Biochemist: One leucine, next to the target's C-terminus, has several binder side chains gathered around it. The target is a DUF4251 domain-containing protein from Flavobacterium, and the binder is an 82-residue minibinder.

Target: MRLLYILLFLSQAVFAQADYVKDNEELVFSFKTNNGKNVVLAKSKADKYLVYRFGTKSKIELEYPGDLKDSWSQFKYAYYFRGGGKANAGLEIQNIIFENDGYEYIIYYDYSAEDDQISVGVLVTNTKTNKEYKIIGNKNTIEGSLMEIRESGLLKMADELY

Starting binder: QDDPSPAQAAALADAVEVEDPFPDLDPGGVIEFGGEEFAAPRSLDELIAIYRRLRDSGNPNFTRDDFRRMRRLRRALLAAEQ

Computed backbone of the complex, before any changes:
């Protein structure tokens, strides 16, 4: 009897962690921030929605959009590519953009072959003041890719220079 | 000034403020992207023309910081049109 209750409590403790990618979803792109929080972009396996989640191990602090219906249209994708060659290094810049309650969020991935440097994070801009803040990601924790979702054709393209 | 929502406050708690890349830009001034000098754009259309020139030429000196600075300038130009 008591062993069963212990197993039940251990099982519940495991499920107390926040569920960043649900059973009906698959990971698109994720990384940990330098402060150990999760940045996750997930989609449903049936491609019916895209969702952004941010927070601690135990708590999702922001989930966007709040209503997943038609959520693909709530995001935009932007990119710049310069392929590497004999005369120059390659450059890759990818952004996923949404706006929520007067703040613009840009989930970014940048690669420069010149210095072999990857940058990931989230730019957060107050659209009233134009003050910009950066949540710095740990490049060594990247999972997934923005390239696949770019190629899917499901995302609206942002205006140039996003 | 509206206070951020709890979700916005949580996001900002992990963030650092990004410097204004153009603190001293004067009207009629000069701005540098990709190792080239340009008249400071006065409109979004002028900025996009600079961007397309650098993109279409495959400018080897165009960096992700140049792109970021152009994006910040885009936002400032859009705000000025309101």
């Amino acid at each position: 009897m008591r062993l069963l209750y212990i197993l039940l409590f251990l099982s519940q403790a495991v499920f107390a962690q926040a569920d960043y990618v649900k059973d009906n979803e698959e990971l698109v792109f994720s990384f940990k921030t330098n402060n150990g929080k999760n940045v996750v972009l997930a989609k449903s396996k049936a491609d019916k929605y895209l969702v952004y989640r941010f927070g601690t191990k135990s708590k999702i602090e922001l989930e966007y959009p709040g209503d997943l219906k038609d959520s693909w249209s709530q995001f935009k994708y932007a990119y710049y590519f310069r392929g590497g060659g004999k005369a120059n290094a390659g450059l890759e810049i990818q952004n996923i953009i949404f706006e929520n309650d007067g703040y613009e969020y840009i989930i970014y991935y940048d690669y420069s072959a010149e210095d072999d440097q990857i940058s990931v994070g989230v730019l957060v801009t107050n659209t009233k003041t134009n003050k910009e803040y950066k949540i710095i990601g740990n490049k060594n924790t990247i999972e997934g890719s923005l390239m696949e979702i770019r190629e899917s054709g499901l995302l609206k393209m942002a205006d140039e220079l996003y | 000034q509206d206070d951020p929502s709890p979700a916005q406050a949580a996001a900002l708690a992990d963030a650092v403020e990004v410097e204004d890349p153009f603190p001293d830009l004067d009207p009629g001034g000069v701005i540098e992207f990709g190792g080239e000098e340009f008249a400071a754009p006065r409109s979004l259309d002028e900025l996009i023309a600079i961007y397309r020139r650098l993109r279409d030429s495959g400018n080897p000196n165009f960096t992700r910081d140049d792109f970021r600075r152009m994006r910040r300038l885009r936002r400032a130009l859009l705000a000025a049109e309101q």

Structural biologist: That is Leu161, in a tail beside the target's strands. Every structure and binding outcome here comes from prediction, with nothing measured experimentally. Each mutant is compared with the parent sequence, the best binder so far. Substituted residues are always the binder's, and the partners they touch are the target's.

Biochemist: What about phenylalanine in place of Gln8, arginine for Asp14, valine for Pro60 and lysine for Arg75? Gln8 hydrogen-bonds to the Asn100 and Asp101 backbone, Asp14 pairs with Lys37, Pro60 touches Asn88, and Arg75 pairs with Glu104.

Structural biologist: The set is predicted to be neutral. Phe8 lies against Tyr103 and Val124, Arg14 loses Lys37, Val60 reaches Ala89, and Lys75 pairs with Glu104 and Glu132. Gains may offset losses.

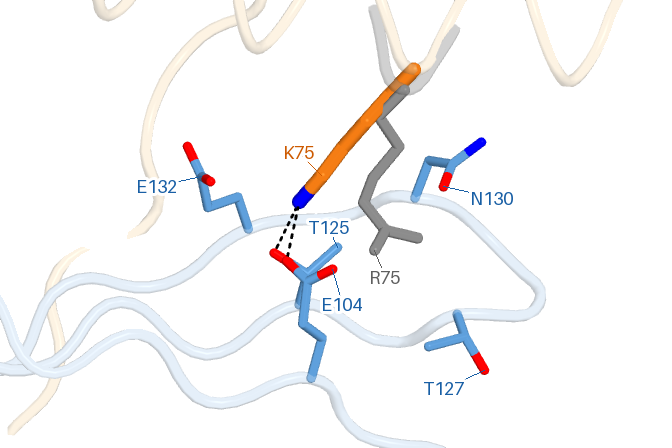
Lysine in place of Arg75 near Glu104 and Glu132, with the old side chain gray, the new one orange and target residues blue. In every panel, a dashed line is a polar contact in that particular model; some don't hold up in repeat predictions, and the text doesn't count them.

Biochemist: Alanine in place of Leu12, and lysine for Arg74? Leu12 rests on Tyr103, Val124 and Tyr133, while Arg74 forms a salt bridge with Asp159.

Structural biologist: Computed binding hardly moves. Ala12 has no stable partner, and Lys74 keeps only a hydrogen bond to the Glu160 backbone. The contacts don't explain why these losses cost so little.

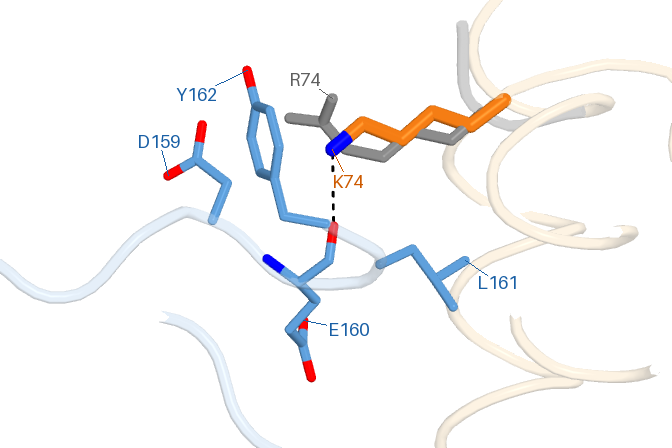
Lysine in place of Arg74, with target residues Asp159 through Tyr162.

Biochemist: And leucine in place of Arg74, with aspartate for Tyr51, whose ring touches Tyr80, Glu160 and Leu161?

Structural biologist: That is a poorer predicted binder. Both new residues touch only Leu161, and binder Arg52 loses its salt bridge to Glu160. Adding negative charge and removing positive charge probably suits this acidic tail badly.

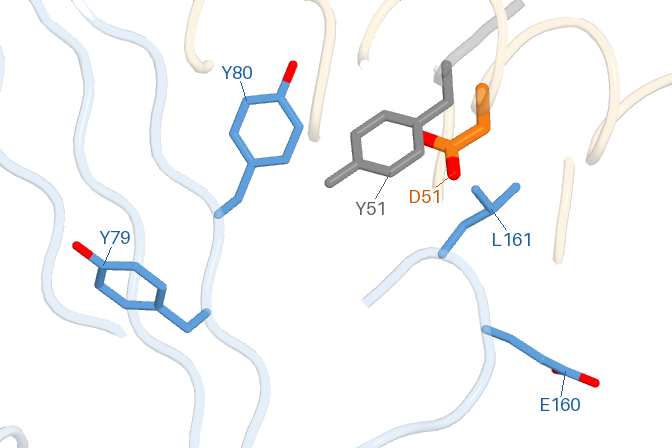
Aspartate in place of Tyr51, with the target's Tyr80, Glu160 and Leu161.

Biochemist: Histidine in place of Phe67, and leucine for Ala79? Phe67 sits among Tyr80, Ile93, Leu161 and Tyr162, and Ala79 just grazes Asn130.

Structural biologist: The pair is predicted to strengthen binding, and becomes the parent sequence. His67 keeps Tyr80 and Ile93, Leu79 reaches Lys128, and binder Arg72 and Arg74 gain hydrogen bonds to Asn130 and Tyr162. The third helix may seat better, though neither substitution can take sole credit.

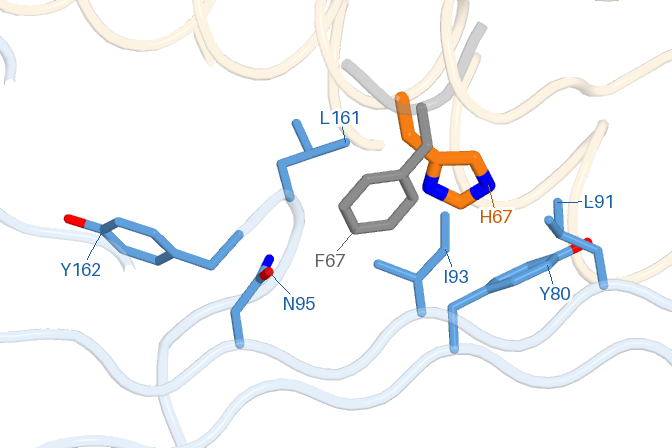
Histidine in place of Phe67, among the target's Tyr80, Ile93, Leu161 and Tyr162.

Biochemist: Now methionine in place of Ala7, glutamine for Ala10, leucine for Ile48 and glutamine for Arg75. The alanines touch Leu62 and Glu61 respectively, Ile48 skims the tail, and Arg75 pairs with Glu104.

Structural biologist: Predicted binding stays level. Met7 and Leu48 behave like their predecessors, Gln10 finds no lasting partner, and Gln75 hydrogen-bonds to Glu104. A polar contact may be enough there.

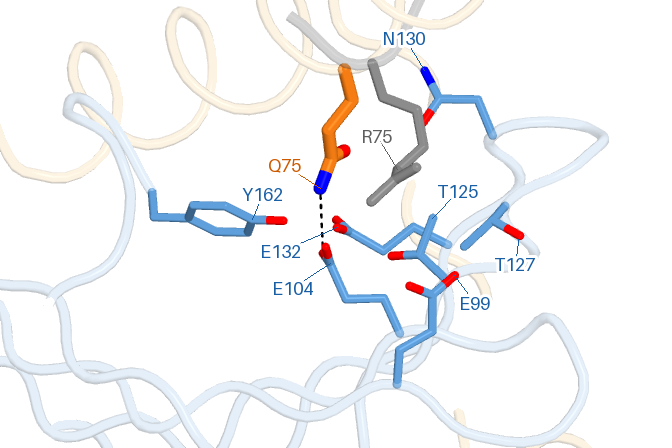
Glutamine in place of Arg75, near the target's Glu104, Thr127 and Asn130.

Biochemist: What of phenylalanine in place of His67, plus tryptophan for Phe62? Both current rings touch Tyr80, and Phe62's backbone bonds to Arg82.

Structural biologist: Computed binding goes down. Trp62 keeps those contacts, while Phe67 touches Ile93 and Leu161 but not Tyr80. This hints that histidine suits position 67, although the bulkier tryptophan could be responsible.

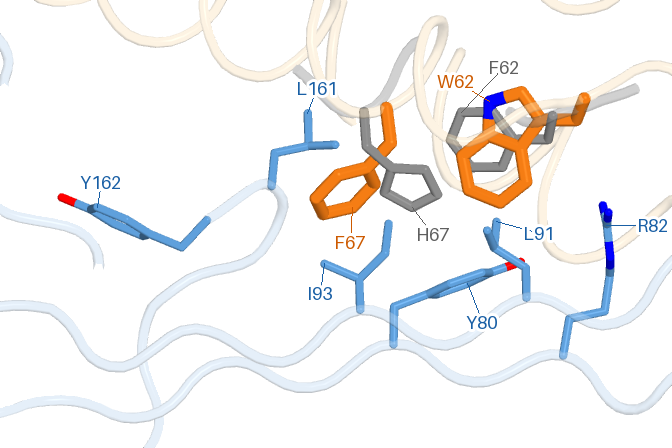
Phenylalanine in place of His67 and tryptophan in place of Phe62, near the target's Tyr80, Arg82 and Ile93.

Biochemist: Take valine in place of Ala7, tyrosine for Ala10, and aspartate for both Ala15 and Pro60. The originals touch Leu62, Glu61, the Tyr133 and Ile135 pair, and Asn88, respectively.

Structural biologist: That is predicted to be strongly deleterious. The binder shifts: Val7 moves to Tyr103, Tyr10 to Phe54 and Val124, and Asp15 to Asn34 and Ile136, while Asp60 bonds to Arg82 through its backbone. Extra bulk and a charge on a hydrophobic surface plausibly displace the first helix.

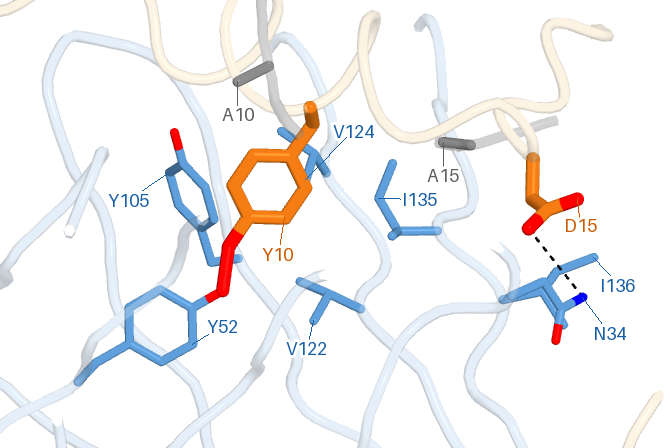
Aspartate in place of Ala15 and tyrosine in place of Ala10 near the target's Asn34, Val124 and Ile136, with the old binder overlaid on the new pose.

Biochemist: Lysine in place of Pro60, by Asn88, and aspartate for Phe62, which leans on Tyr80?

Structural biologist: The predicted effect is neutral. Lys60 lies along Arg82, and Asp62 hydrogen-bonds to Tyr80 and forms a salt bridge with Arg82. Polar contacts apparently can stand in for the ring.

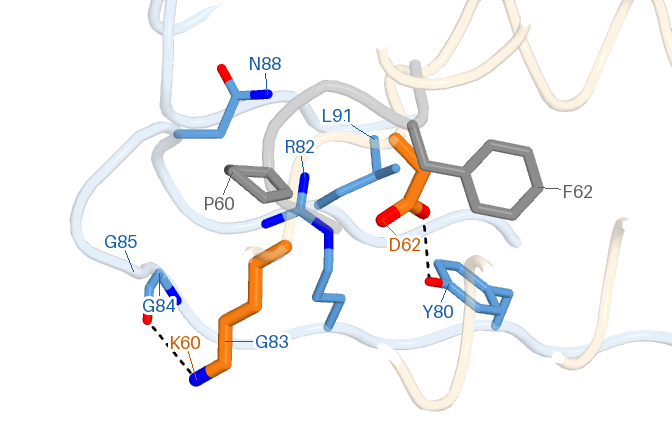
Aspartate in place of Phe62 and lysine in place of Pro60, beside the target's Tyr80 and Arg82.

Biochemist: How about tryptophan in place of Thr63, which brushes Leu91, and tyrosine for Arg68, which pairs with Glu132?

Structural biologist: It is neither a better nor a poorer predicted binder. Trp63 spreads over Arg82, Leu91 and Glu114, and Tyr68 hydrogen-bonds to Glu132. The added surface may just compensate for the lost salt bridge.

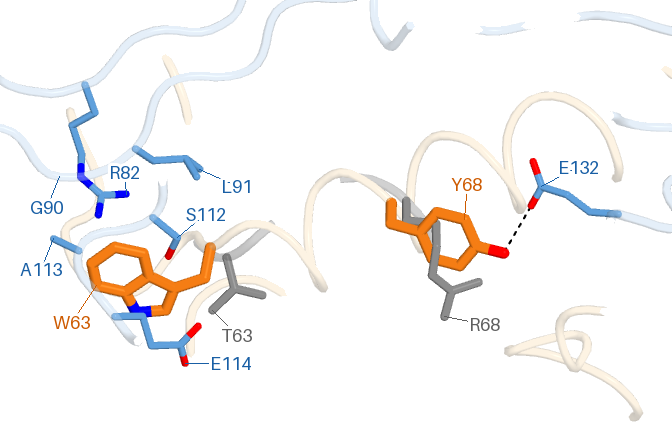
Tryptophan in place of Thr63 and tyrosine in place of Arg68, with the target's Arg82, Leu91, Glu114 and Glu132.

Biochemist: Consider glycine in place of Val18, tyrosine for Arg55, and phenylalanine for both Ile48 and Arg74. Val18 runs along Glu132 to Lys134, Ile48 skims the tail, and Arg55 and Arg74 pair with Glu160 and Asp159.

Structural biologist: Computed binding falls sharply. Gly18 retains only its backbone bond to Glu132. Phe48 touches Leu161 and Tyr55 touches Tyr80, but Phe74 scarcely reaches Tyr162. The lost salt bridges and valine packing probably both matter.

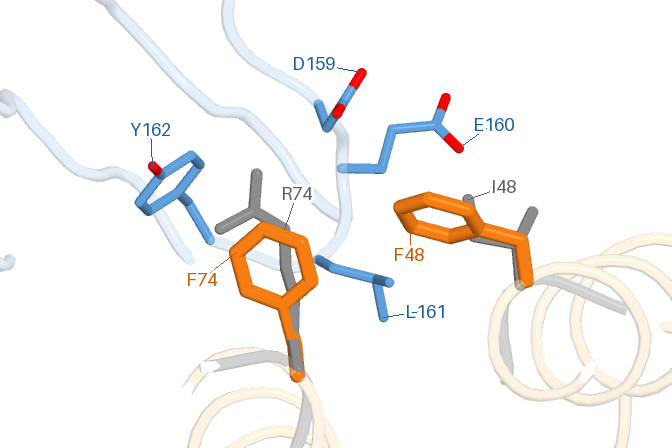
Phenylalanine in place of Arg74 and of Ile48, with target residues Asp159 through Tyr162.

Biochemist: Phenylalanine in place of Leu12, isoleucine for Leu47, glutamate for Tyr51 and lysine for Arg71? Leu12 touches Tyr103, Val124 and Tyr133; Leu47 and Tyr51 flank Leu161; Arg71 lies on Ile106 and Tyr162.

Structural biologist: This is a much poorer predicted binder. Phe12 loses Tyr133, Ile47 loses Leu161, and Lys71 trades Ile106 for Glu104. Glu51 still touches Leu161, but binder Arg52 and Arg55 both release Glu160. An acid at 51 again seems to disturb the tail.

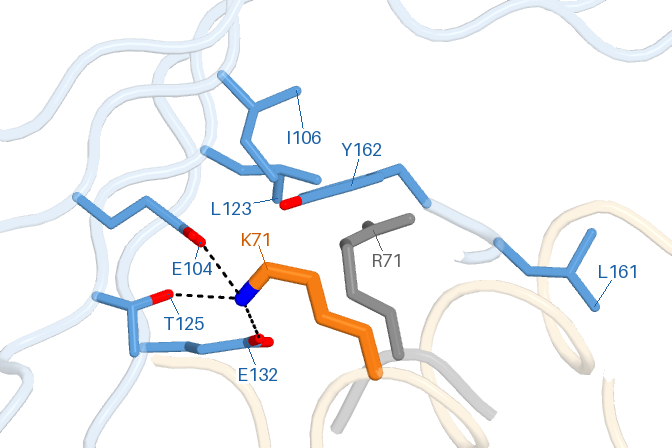
Lysine in place of Arg71, near the target's Glu104, Ile106 and Tyr162.

Biochemist: What happens with glutamate in place of Ala11, isoleucine for Leu12, tyrosine for Asn59 and serine for Pro60? Ala11 touches Phe54, Leu12 sits by Tyr103, Asn59's backbone bonds to Arg82, and Pro60 meets Asn88.

Structural biologist: They are predicted to weaken binding greatly. Ile12 keeps leucine's partners, and Ser60 bonds to Arg82 while Tyr59 disengages. Glu11 pushes among Tyr52, Phe54, Tyr105 and Ile135, where burying a charge is probably costly despite a hydrogen bond to Tyr52.

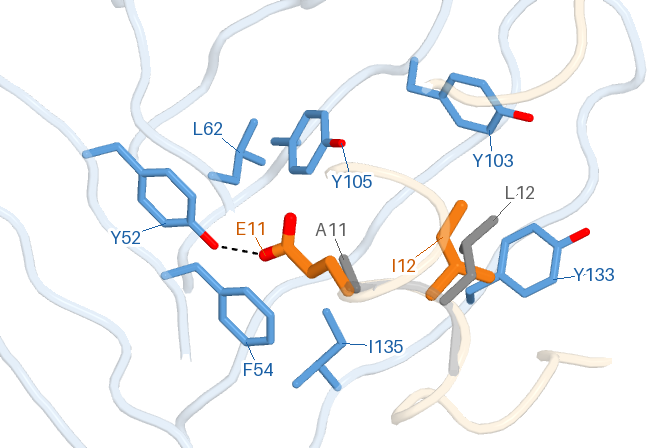
Glutamate in place of Ala11 and isoleucine in place of Leu12, by the target's Tyr52, Phe54, Tyr103 and Ile135.

Biochemist: Tryptophan in place of Val16, whose backbone pairs with Lys134, and aspartate for Pro60, next to Asn88?

Structural biologist: The combination is predicted to be deleterious. Trp16 keeps the pairing and adds Ile136, but Asp60 only grazes Arg82. Binder Asn59 loses its bond to Arg82, and the salt bridges to Glu160 disappear, suggesting a disturbance around the second helix.

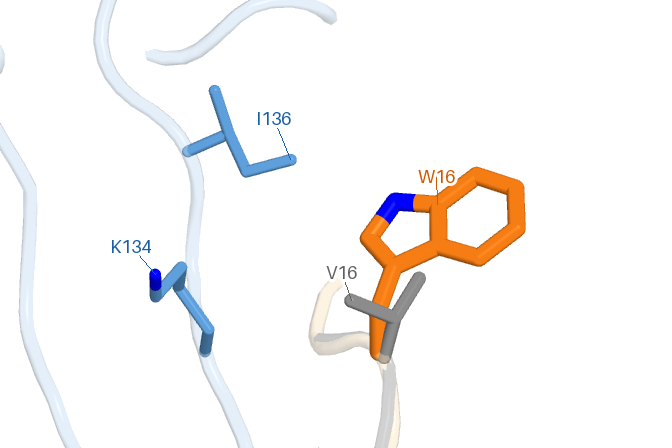
Tryptophan in place of Val16, beside the target's Lys134 and Ile136.

Biochemist: And tyrosine in place of both Arg64, which lies on Ile93 and Asp110, and Leu79, which touches Lys128?

Structural biologist: Computed binding drops. Tyr64 keeps the same partners, while Tyr79 moves to Thr129 and Asn130. The hydrogen bonds from binder Arg72 to Asn130 and Arg74 to Tyr162 vanish, so the rings may unseat the third helix.

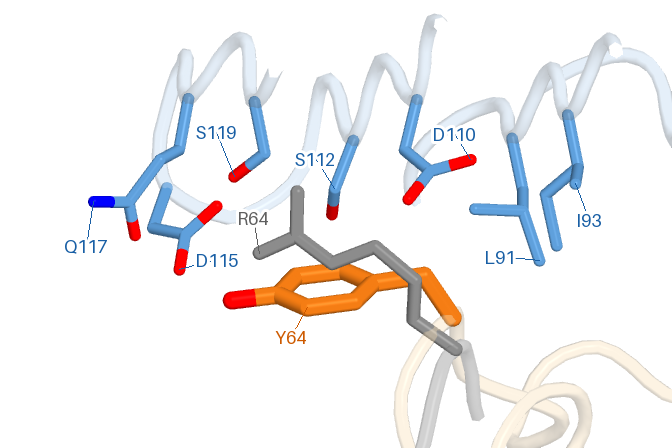
Tyrosine in place of Arg64, near the target's Ile93 and Asp110.

Biochemist: Suppose asparagine in place of Ala10, serine for Asp14, phenylalanine for Leu47 and alanine for Thr63. They currently meet Glu61, Lys37, Leu161 and, faintly, Leu91.

Structural biologist: That makes a poorer predicted binder. Asn10 and Ser14 hydrogen-bond to Lys37, but the salt bridge is gone, and Ala63 remains peripheral. Phe47 touches Leu161 while binder Met70 loses it, perhaps through crowding.

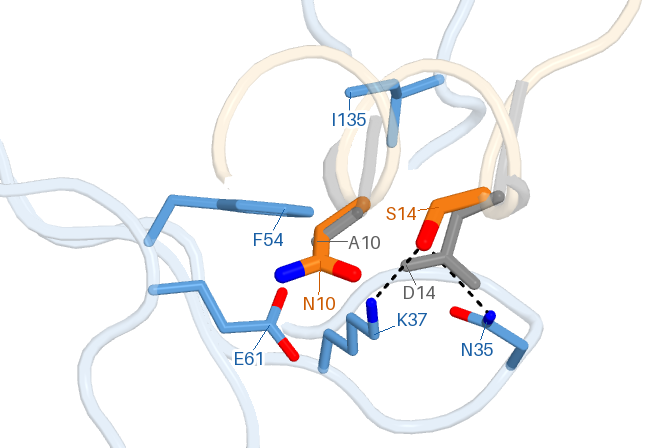
Serine in place of Asp14 and asparagine in place of Ala10, with the target's Asn35, Lys37 and Glu61.

Biochemist: Serine in place of Ala7, proline for Gln8, arginine for Glu17 and leucine for Ala76? Those touch Leu62, the Asn100 and Asp101 backbone, Tyr133 and, lightly, Asn130.

Structural biologist: Predicted binding weakens. Ser7 and Pro8 hold nothing steadily, Leu76 adds little, and Arg17 approaches the positive Lys131. A loosened first helix and charge repulsion are both plausible causes.

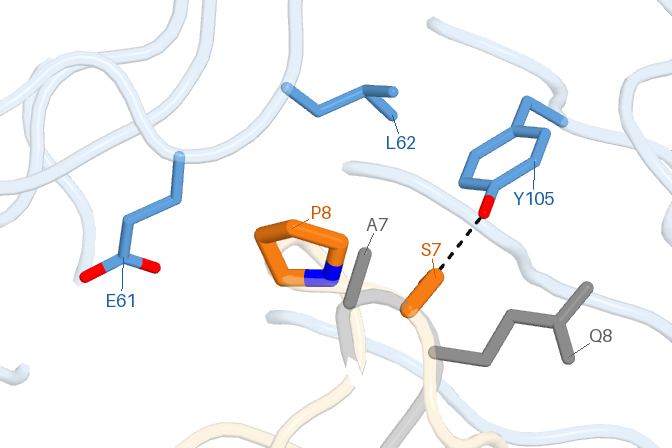
Proline in place of Gln8 and serine in place of Ala7 near the target's Glu61, Leu62 and Tyr105, with the old binder overlaid on the new pose.

Biochemist: What about alanine in place of Leu12, from the Tyr103 patch, with lysine for Ala15, which rests on Tyr133 and Ile135?

Structural biologist: Computed binding goes down. Ala12 loses contact, Lys15 keeps alanine's partners, and binder Gln8 loses its hydrogen bonds. Ala12 was tolerated earlier, so I suspect the lysine on a hydrophobic surface, although the parent sequence differs.

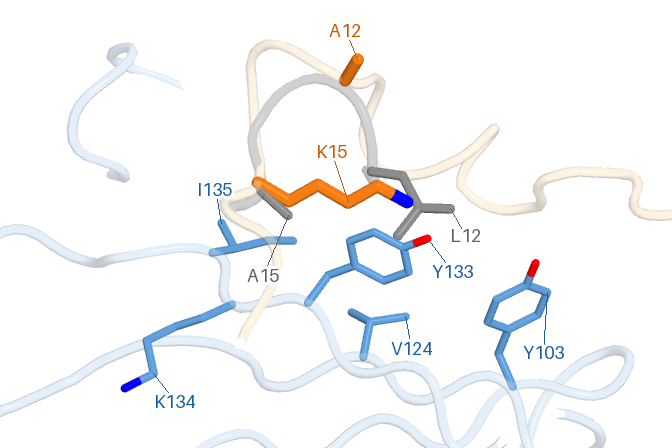
Lysine in place of Ala15 and alanine in place of Leu12, by the target's Tyr103, Tyr133 and Ile135.

Biochemist: Then lysine in place of Gln8, arginine for Ala10, glycine for Ala13 and valine for Arg64? Gln8 bonds to Asn100 and Asp101, Ala10 touches Glu61, Ala13 has no stable partner, and Arg64 lies on Ile93 and Asp110.

Structural biologist: The set is predicted to be beneficial and is carried forward. Lys8 forms a salt bridge with Asp101 and stays against Tyr103. Val64 keeps arginine's partners, and binder His67 gains Leu161. Gly13 stays clear, and Arg10 sits near the like-charged Lys59. The salt bridge and compact valine are likely contributors, but neither is isolated.

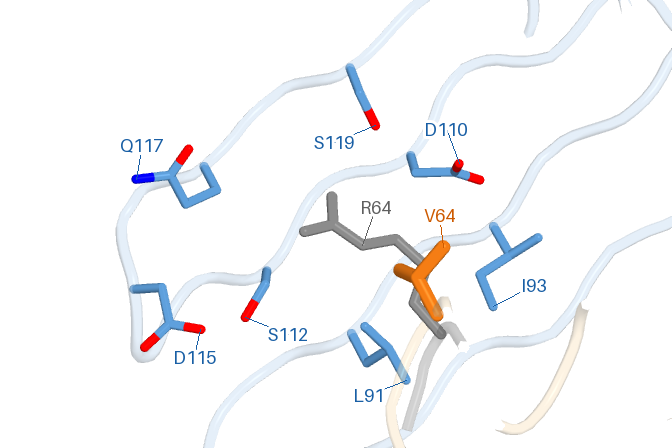
Valine in place of Arg64, near the target's Ile93 and Asp110.

Biochemist: Which sequence comes out best overall?

Structural biologist: That one, carrying Lys8, Arg10, Gly13, Val64, His67 and Leu79. It is a far better predicted binder than the start, with a confidently modelled interface.

Final binder: QDDPSPAKARALGDAVEVEDPFPDLDPGGVIEFGGEEFAAPRSLDELIAIYRRLRDSGNPNFTVDDHRRMRRLRRALLLAEQ

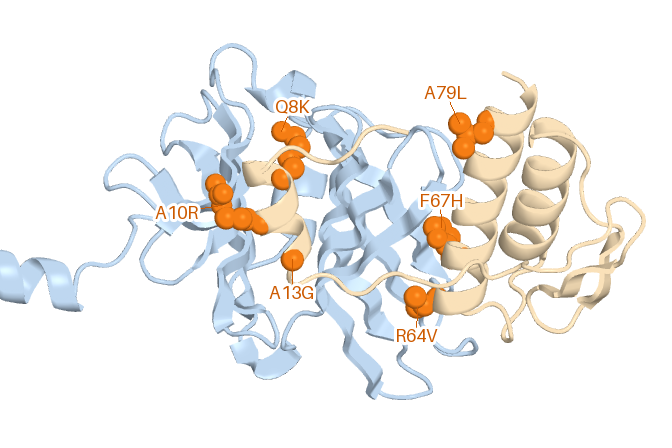
The final complex, with the target pale blue, the binder pale orange and side chains that differ from the start as orange spheres.

Biochemist: So what does this target want from a binder?

Structural biologist: The predictions favor surrounding the target's Leu161 with binder Leu47, Ile48, Tyr51, His67 and Met70, with positive residues at 52, 55 and 74 meeting Glu160 and Asp159. Binder Val16 and Val18 pair backbones with the target's Glu132 to Lys134 strand, and the binder's loop from 59 to 62 holds Arg82. The favored combinations put lysine at 8 by Asp101, compact valine at 64 on Ile93, and leucine at 79 by Lys128. Position 75 accepts lysine or glutamine facing Glu104.

Since substitutions come in groups, the cautions are inferences. The predictions favor keeping binder positions 11 and 15 small and uncharged, and avoiding acids at 51 and 60, hydrophobic residues at 74, proline at 8 and glycine at 18.